# Binding a lysine-rimmed patch on DsbL with a helical minibinder

This site asks a binder to cover aromatic and aliphatic side chains while accommodating the lysines around them. Burying nonpolar surface is usually favorable, but taking water away from a charged or polar group is costly unless it finds a new partner. The target is the thiol:disulfide interchange protein DsbL from Escherichia coli O6:H1, and the binder is an 89-residue minibinder. All structures and binding outcomes here are computed predictions, and none comes from an assay.

Target sequence: FTEGTDYMVLEKPIPNADKTLIKVFSYACPFCYKYDKAVTGPVSEKVKDIVAFTPFHLETKGEYGKQASEVFAVLINKDKAAGISLFDANSQFKKAKFAYYAAYHDKKERWSDGKDPAAFIKTGLDAAGMSQADFEAALKEPAVQETLEKWKASYDVAKIQGVPAYVVNGKYLIYTKSIKSIDAMADLIRELASK

Starting binder: GKSIEAAMKEFVARELFAAHKAQSLLAEERLSSAAYDSLDEADAPLQDELTAIAEKYRKSGLPVEEAVRRARREFRRLLRRLKRRLRAQ

Backbone model:
């Protein structure tokens, strides 16, 4: 694998990201949806001994990027507290993520083009089985606010090649155009994780 | 030496990587999203059909190399049908 062809070194590394595979994604991103159906799970399984899968939601894509980040940050922290993998069928994050993907990409739902954030939030909460009151309380928790703050690092990463973007150890951005197979992507992640 | 399950997952992923690379190149030209989106959105989710083909050949009992060849051929026929349908609209 070659720097400049298969990956680049981020000018501004993502802090506190050693031994992580970060996926920068958006609910409104068509290939984020496609990768989450067929790529991200299999790749993460092959490298789970060396990196922890860590989704970072990008707020700048779609009319409800902020609301999506809030719902996802709450649900990821609930899954973590319950010891549930983000790839588990019972993951509240996974349920909400795929509900938003299906609504936005398959059903072309737009929740009044930015005018109905409550309906947008309800879509994710209904899929996760969480009440609005529980969501509002959880959103105030320091761990959730810390998650949202960390995800601001997604802005600079997404400017380079868009989303989905995969970052190893917070330092190495994989060039998605060079990925030819699940095995090749996993091999690259292993090499980058050992640097 | 890969298992049939691993081979079918790779078949699905490889078709997706090729589609993503093609879309990224078109998007850089600013020609992109509208022309490519019509292939991506034309029928029931193309990825569901790709996954169904992979499941069919995962269960086929065929040697891995033969299963992959047949899966690719069947998906290519599906793509040709979709392209013809889009031109007729």
């Amino acid at each position: 694998f070659t720097e400049g062809t298969d990956y680049m070194v981020l000018e501004k590394p993502i802090p506190n990201a050693d031994k992580t595979l970060i996926k920068v994604f958006s609910y409104a991103c068509p290939f984020c949806y496609k990768y989450d159906k067929a790529v991200t799970g299999p790749v993460s399984e092959k490298v789970k001994d060396i990196v922890a899968f860590t989704p970072f939601h990008l707020e700048t894509k779609g009319e409800y990027g902020k609301q999506a980040s809030e719902v996802f940050a709450v649900l990821i922290n609930k899954d973590k507290a319950a010891g549930i993998s983000l790839f588990d069928a019972n993951s509240q994050f996974k349920k909400a993520k795929f509900a938003y993907y299906a609504a936005y990409h398959d059903k072309k739902e737009r929740w009044s083009d930015g005018k109905d954030p409550a309906a947008f939030i309800k879509t994710g909460l209904d899929a996760a089985g969480m009440s609005q009151a529980d969501f509002e309380a959880a959103l105030k928790e320091p761990a959730v606010q810390e998650t949202l703050e960390k995800w601001k690092a997604s802005y600079d990463v997404a400017k380079i090649q868009g989303v989905p973007a995969y970052v190893v150890n917070g330092k190495y951005l994989i060039y998605t155009k060079s990925i030819k197979s699940i095995d090749a992507m996993a091999d690259l992640i292993r090499e980058l994780a050992s640097k | 030496g890969k298992s049939i399950e691993a081979a079918m997952k790779e078949f699905v992923a490889r078709e997706l990587f090729a589609a993503h690379k093609a879309q990224s190149l078109l998007a850089e030209e600013r020609l992109s999203s509208a022309a490519y989106d019509s292939l991506d959105e034309a029928d029931a989710p193309l990825q569901d059909e790709l996954t169904a083909i992979a499941e069919k050949y995962r269960k086929s009992g065929l040697p891995v190399e033969e299963a992959v060849r047949r899966a690719r051929r069947e998906f290519r026929r599906l793509l040709r049908r979709l392209k013809r349908r889009l031109r007729a609209q």

Initially, binder helix 1 lies across target Phe31, Tyr35 and the stretch from Ile179 to Ile182, while helix 2 meets target Lys34 and Lys37. Mutations always refer to the binder. Each variant is built from and compared with the reference, the best design so far, and its mutations carry forward only if it ranks higher.

## R14E/F17I/K21A/D40E

Variant R14E/F17I/K21A/D40E has lower predicted affinity than the starting reference. Binder Phe17 originally rests against target Tyr35, Val39 and Ile179 through Ser181. Binder Arg14 touches target Ser181, Lys21 grazes target Lys177, and Asp40 pairs with target Lys34. The variant cannot be placed reliably on DsbL. Isoleucine may cover less than the ring does, but no single mutation can be blamed.

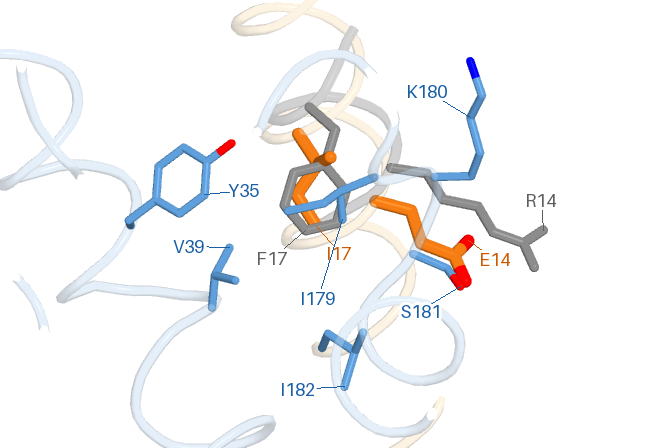
F17I and R14E near target Tyr35, Val39 and Ser181, with old side chains gray, new ones orange and target residues blue. Here and below, any dashes link polar atoms that lie close in one sampled model; the discussion ignores those that don't recur across predictions.

## F17M

F17M brings no real change in predicted binding. Methionine reaches the same target residues as phenylalanine, and binder Asp48 gains a salt bridge to target Lys37. A flexible nonpolar chain seems an adequate substitute here, but the reference keeps Phe17.

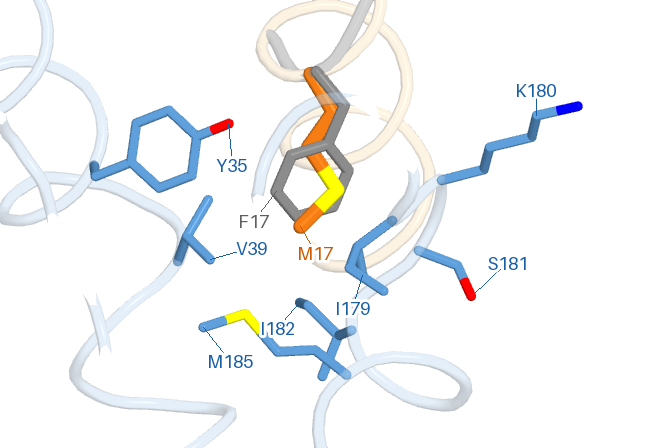
F17M among target Tyr35, Val39 and Ile179 through Ile182.

## L16F/F17D/H20W/S24D

The L16F/F17D/H20W/S24D variant is expected to lose affinity. In the reference, binder Leu16, Phe17 and His20 all touch target Tyr35, while Ser24 just reaches target Lys177. No dependable binding mode emerges afterward. Larger rings could crowd the interface, and aspartate could be costly on a nonpolar surface, though these effects cannot be separated.

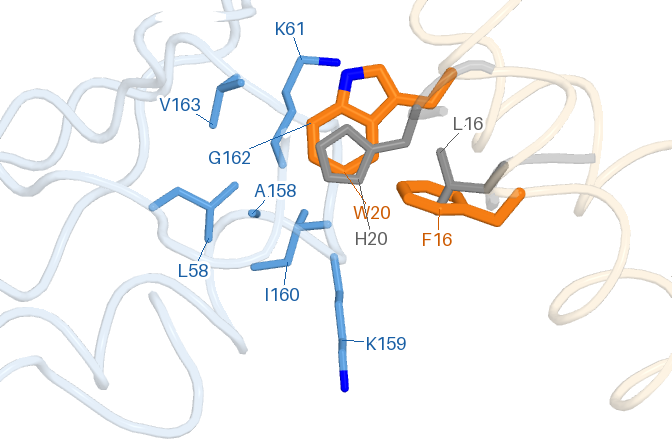
H20W and L16F, with the old binder overlaid on the new pose, shown with target Leu58, Lys61, Lys159 and Ile160.

## H20F

In the H20F variant, predicted recognition of DsbL is far poorer. Binder His20 sits against target Phe31, Tyr35 and Pro164 and hydrogen-bonds to that tyrosine. Phenylalanine keeps a ring but lacks the nitrogens for such a bond. That is a plausible cause, although the new complex is too uncertain to confirm it.

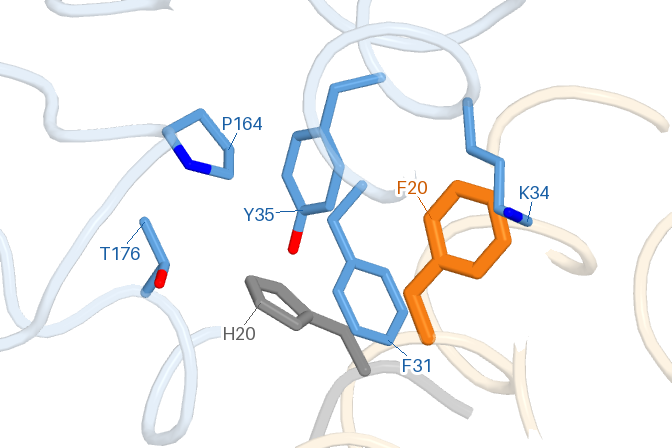
H20F beside target Phe31, Tyr35 and Pro164.

## E10N

Variant E10N is similar to the reference in predicted affinity. Binder Glu10 touches target Ser181 and Ile182 and hydrogen-bonds to the target backbone at Ile182 and Asp183, but lies near the negative charge of Asp183. Asparagine only brushes Ile182, and the salt bridges of binder Lys2 and Asp40 disappear. Relief of repulsion may offset these losses.

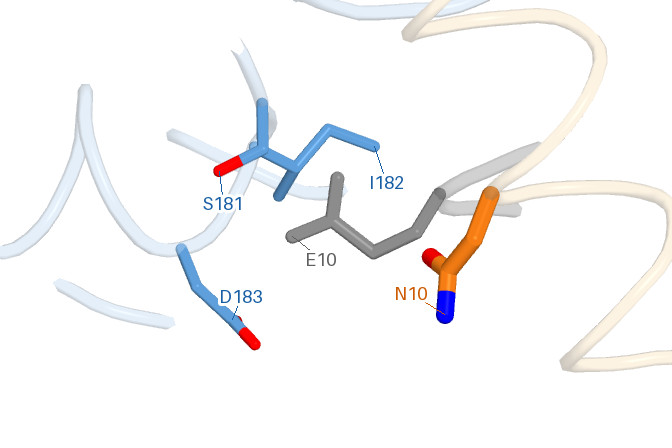
E10N near target Ser181, Ile182 and Asp183.

## Q23L

Q23L gives a much worse predicted binder. Binder Gln23, on helix 1, lies against target Phe31, so leucine might seem a natural fit. Yet the variant has no trustworthy bound arrangement, and the contacts do not explain why.

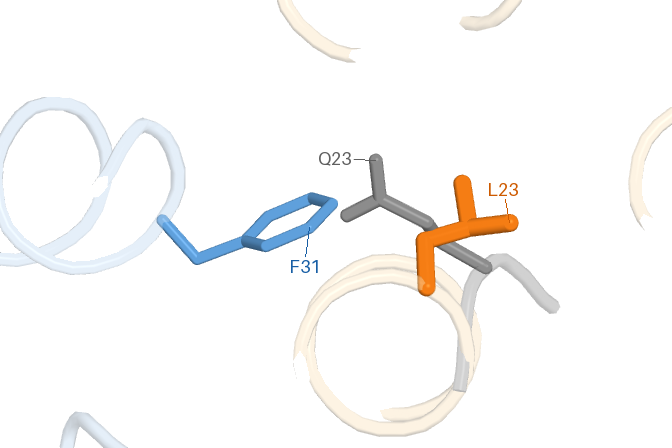
Q23L beside target Phe31.

## L16W

The L16W variant is expected to lose a great deal of affinity. Binder Leu16 nestles among target Phe31, Lys34 and Tyr35, whereas the tryptophan version cannot be positioned with confidence. The indole is probably too bulky for this space.

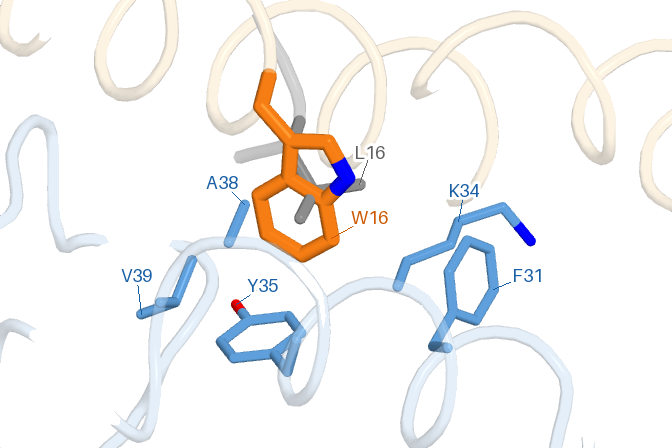
L16W near target Phe31, Lys34 and Tyr35.

## S24Q

In the S24Q variant, predicted recognition improves. Binder Ser24 hardly reaches target Lys177, while glutamine hydrogen-bonds to that residue's backbone and to target Thr176. The longer chain apparently carries a polar group across a gap that serine cannot span. This variant becomes the reference.

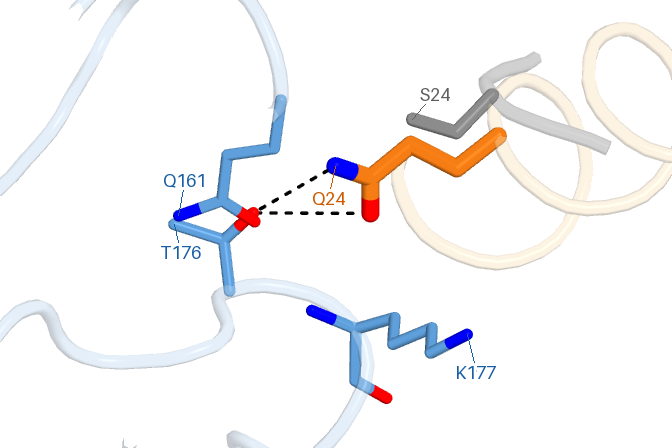
S24Q near target Gln161, Thr176 and Lys177.

## D43Q

Variant D43Q has about the same predicted affinity as the new reference. Binder Asp43, on helix 2, only skims target Lys34, and glutamine finds no lasting partner. Binder Lys21 and Gln24 also lose interactions with target Lys177, at little apparent cost.

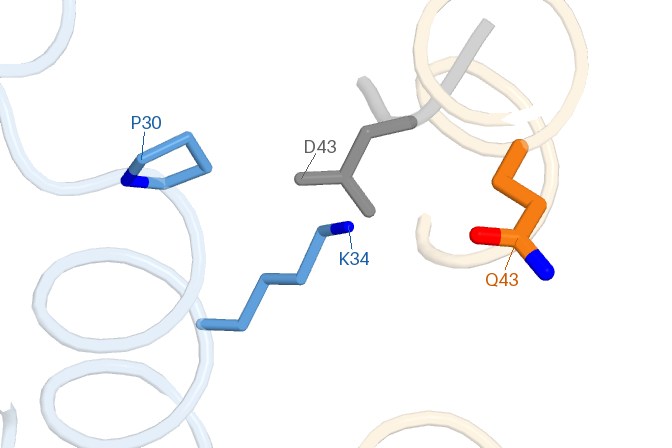
D43Q near target Pro30 and Lys34.

## F17M

F17M, now alongside Gln24, leaves predicted binding essentially unchanged. Methionine retains target Tyr35, Val39, Lys180 and Ser181 but misses Ile179. Other contacts slip too, including binder Leu16 against target Tyr35, without shifting the ranking.

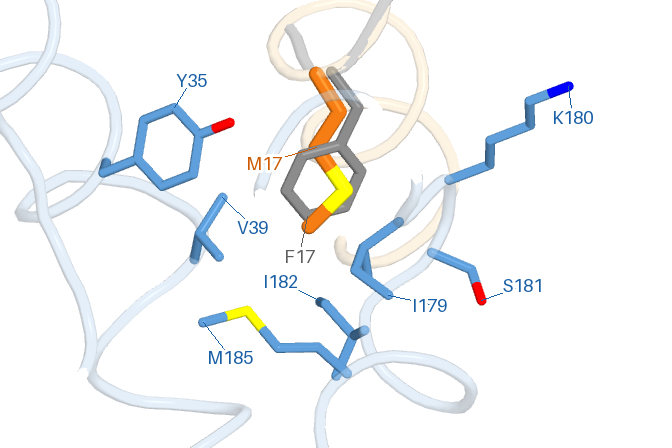
F17M shown with target Tyr35, Val39, Ile179 and Ser181.

## Q47A

The Q47A variant is expected to keep the affinity of the reference. Binder Gln47, on helix 2, leans on target Lys34 and Lys37, and alanine keeps only Lys34. Either the amide contributes little, or new contacts, such as binder Tyr36 with target Gln161, compensate.

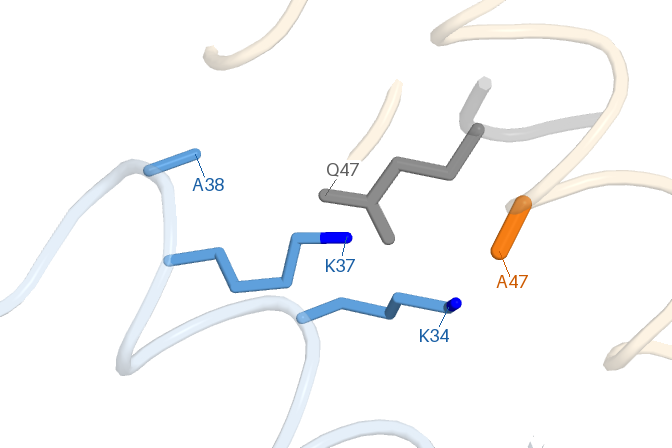
Q47A near target Lys34, Lys37 and Ala38.

## L16W

With L16W added to the Gln24 design, predicted recognition is poorer. The fit of binder Leu16 against target Phe31, Lys34 and Tyr35 again gives way to an uncertain complex, supporting the idea of a size limit.

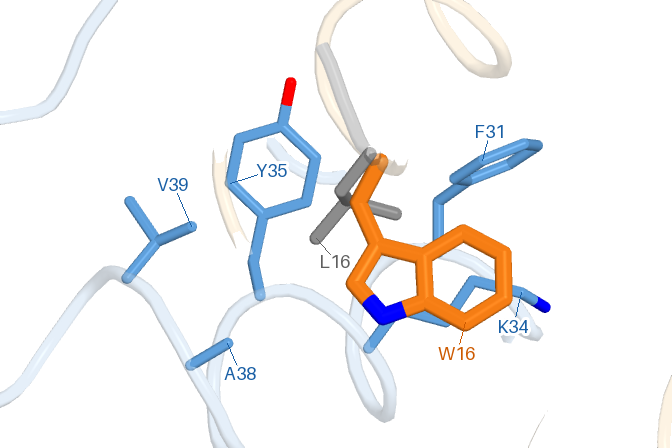
L16W shown with target Phe31, Lys34, Tyr35 and Ala38.

## Q47L

Variant Q47L has far higher predicted affinity than the reference. Leucine gives up target Lys37, keeps Lys34 and adds Pro30 and Phe31. Since alanine makes no difference here, the benefit likely comes from added nonpolar reach more than from removing the amide. Binder Phe17 also gains target Ile182, and binder Gln24 hydrogen-bonds to the backbone of target Gln161. The reference now carries S24Q/Q47L.

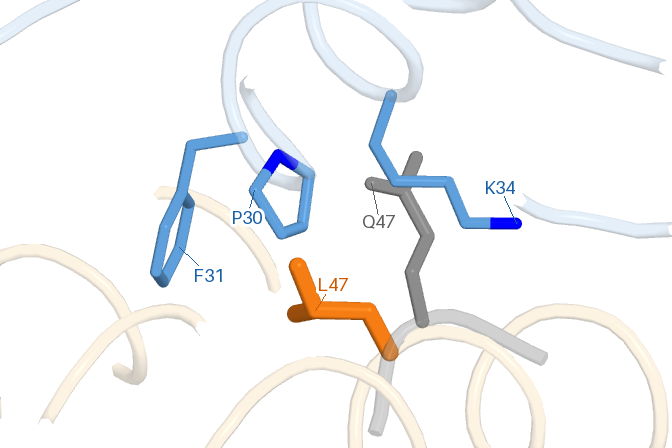
Q47L, with the old binder overlaid on the new pose, near target Pro30, Phe31 and Lys34.

## F17M

F17M in the S24Q/Q47L design gives a much worse predicted binder. Methionine holds target Tyr35, Val39, Ile179 and Ser181 but loses Lys180 and Ile182. Binder Ala19 leaves target Phe31, and binder Gln24 loses its bond to target Gln161. Perhaps this arrangement depends more on the ring than the earlier ones do. A neutral substitution need not stay neutral when other residues change.

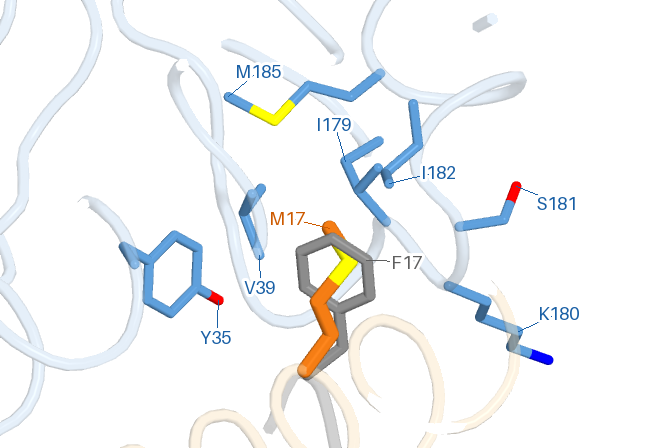
F17M near target Tyr35, Val39, Lys180 and Ile182.

## L16I

The L16I variant is expected to lose much of its affinity. Isoleucine keeps target Lys34 and Tyr35 but loses Phe31. Helix 2 forms new contacts, while binder Gln24 loses interactions with target Gln161 and Lys177. Leucine and isoleucine are isomers, so shape is the likely issue: branching next to the backbone puts the same bulk in a different place.

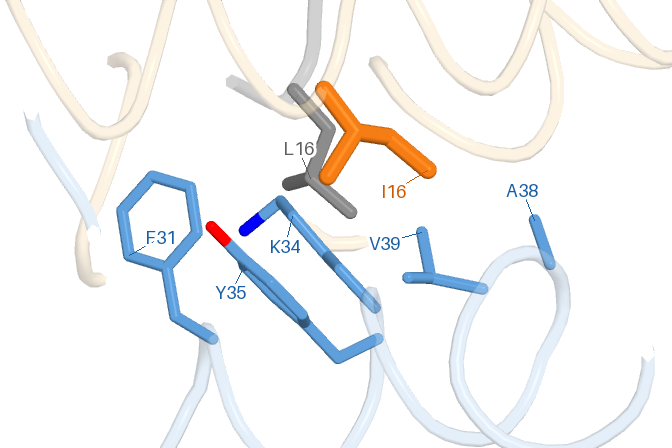
L16I beside target Phe31, Lys34 and Tyr35.

## F17M/Q23W/D43F/T51E

In the F17M/Q23W/D43F/T51E variant, predicted recognition improves. Binder Trp23 keeps glutamine's contact with target Phe31 and extends to target Gln161. Binder Phe43 replaces a carboxylate against that same Phe31, plausibly a better match for its ring. Binder Glu51 forms salt bridges with target Lys34 and Lys37, which threonine scarcely reaches. Binder Met17 loses target Tyr35 but keeps its other partners, and binder Tyr36 gains a hydrogen bond to the backbone of target Lys159.

None of these mutations can take individual credit. F17M alone is strongly unfavorable in the same reference, so the others presumably offset or remove its cost. All four carry forward.

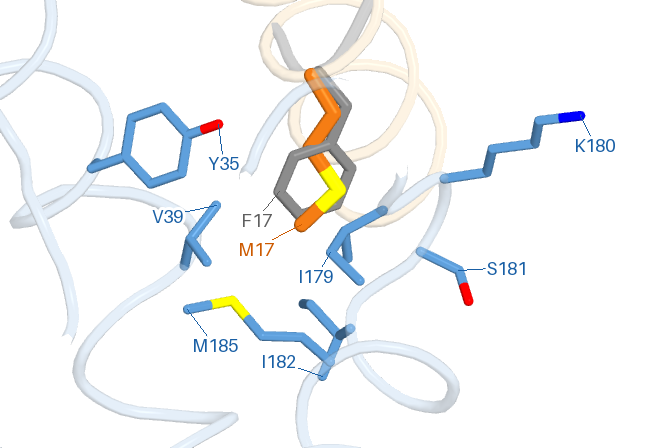
F17M shown with target Tyr35, Val39 and Ile179 through Ile182.

## D40E

Variant D40E is close to the reference in predicted affinity. Binder Asp40 by now touches target Pro30 and pairs with target Lys61, and glutamate does both. The flexible lysine can probably accommodate either length.

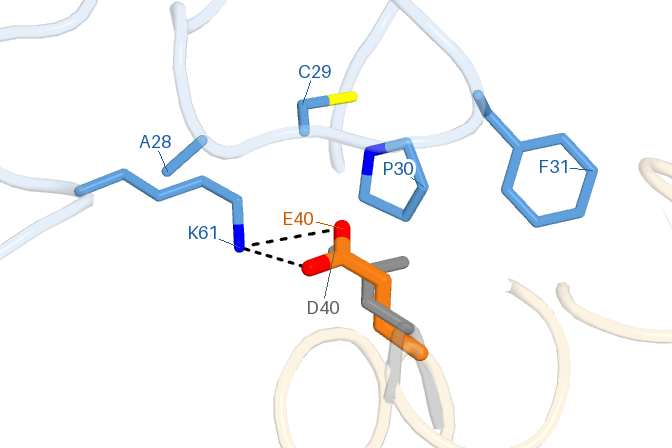
D40E near target Pro30, Phe31 and Lys61.

## K21A/L31G/Y36W/K83V

K21A/L31G/Y36W/K83V makes no appreciable change to predicted binding. Binder Ala21 still touches target Lys177. Binder Trp36 covers target Lys159, Gln161 and Gly162 as tyrosine does, but without the backbone hydrogen bond. Binder positions 31, in a loop, and 83, on helix 3, have no persistent target contact before or after. The reference stands.

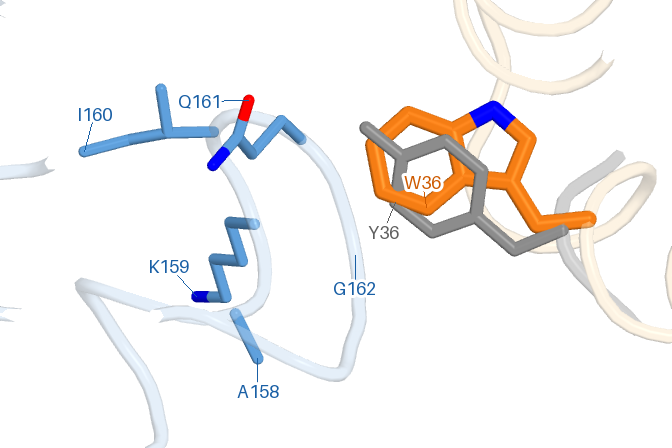
Y36W near target Lys159, Gln161 and Gly162.

## The resulting design and what DsbL favors

The best design carries F17M/Q23W/S24Q/D43F/Q47L/T51E. It ranks far above the start in predicted binding, and its interface is modelled with confidence.

Final binder: GKSIEAAMKEFVARELMAAHKAWQLLAEERLSSAAYDSLDEAFAPLLDELEAIAEKYRKSGLPVEEAVRRARREFRRLLRRLKRRLRAQ

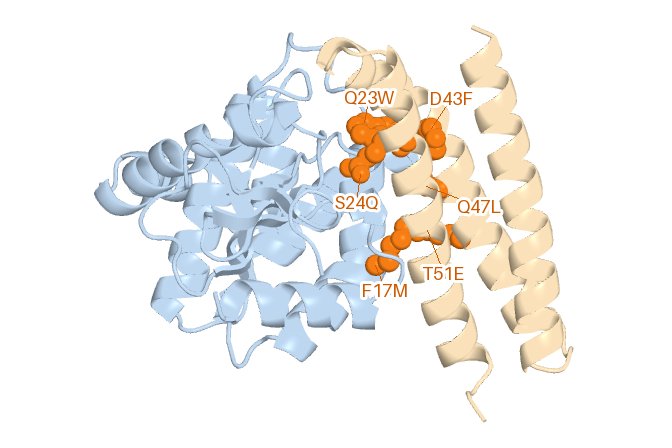
The whole final complex, with the target pale blue, the binder pale orange and side chains that differ from the start as orange spheres.

The predictions favor surrounding target Phe31 from both helices, using binder Leu16, Ala19, His20, Trp23, Phe43 and Leu47. Single mutations support leucine at binder positions 16 and 47, a hydrogen-bonding histidine at 20, and glutamine's longer polar chain at 24. Binder position 17 suits a sizeable nonpolar residue facing target Val39 and Ile179 through Ile182, with methionine's suitability depending on the rest of the interface.

Around the rim, the favored design pairs acidic side chains with target Lys34, Lys37, Lys61 and Lys177, although binder Glu51, Trp23 and Phe43 are supported only in combination. The predictions argue against tryptophan or isoleucine at binder position 16, phenylalanine at 20 and leucine at 23. Nonpolar side chains appear to help only where their shape fits and no useful hydrogen bond is sacrificed.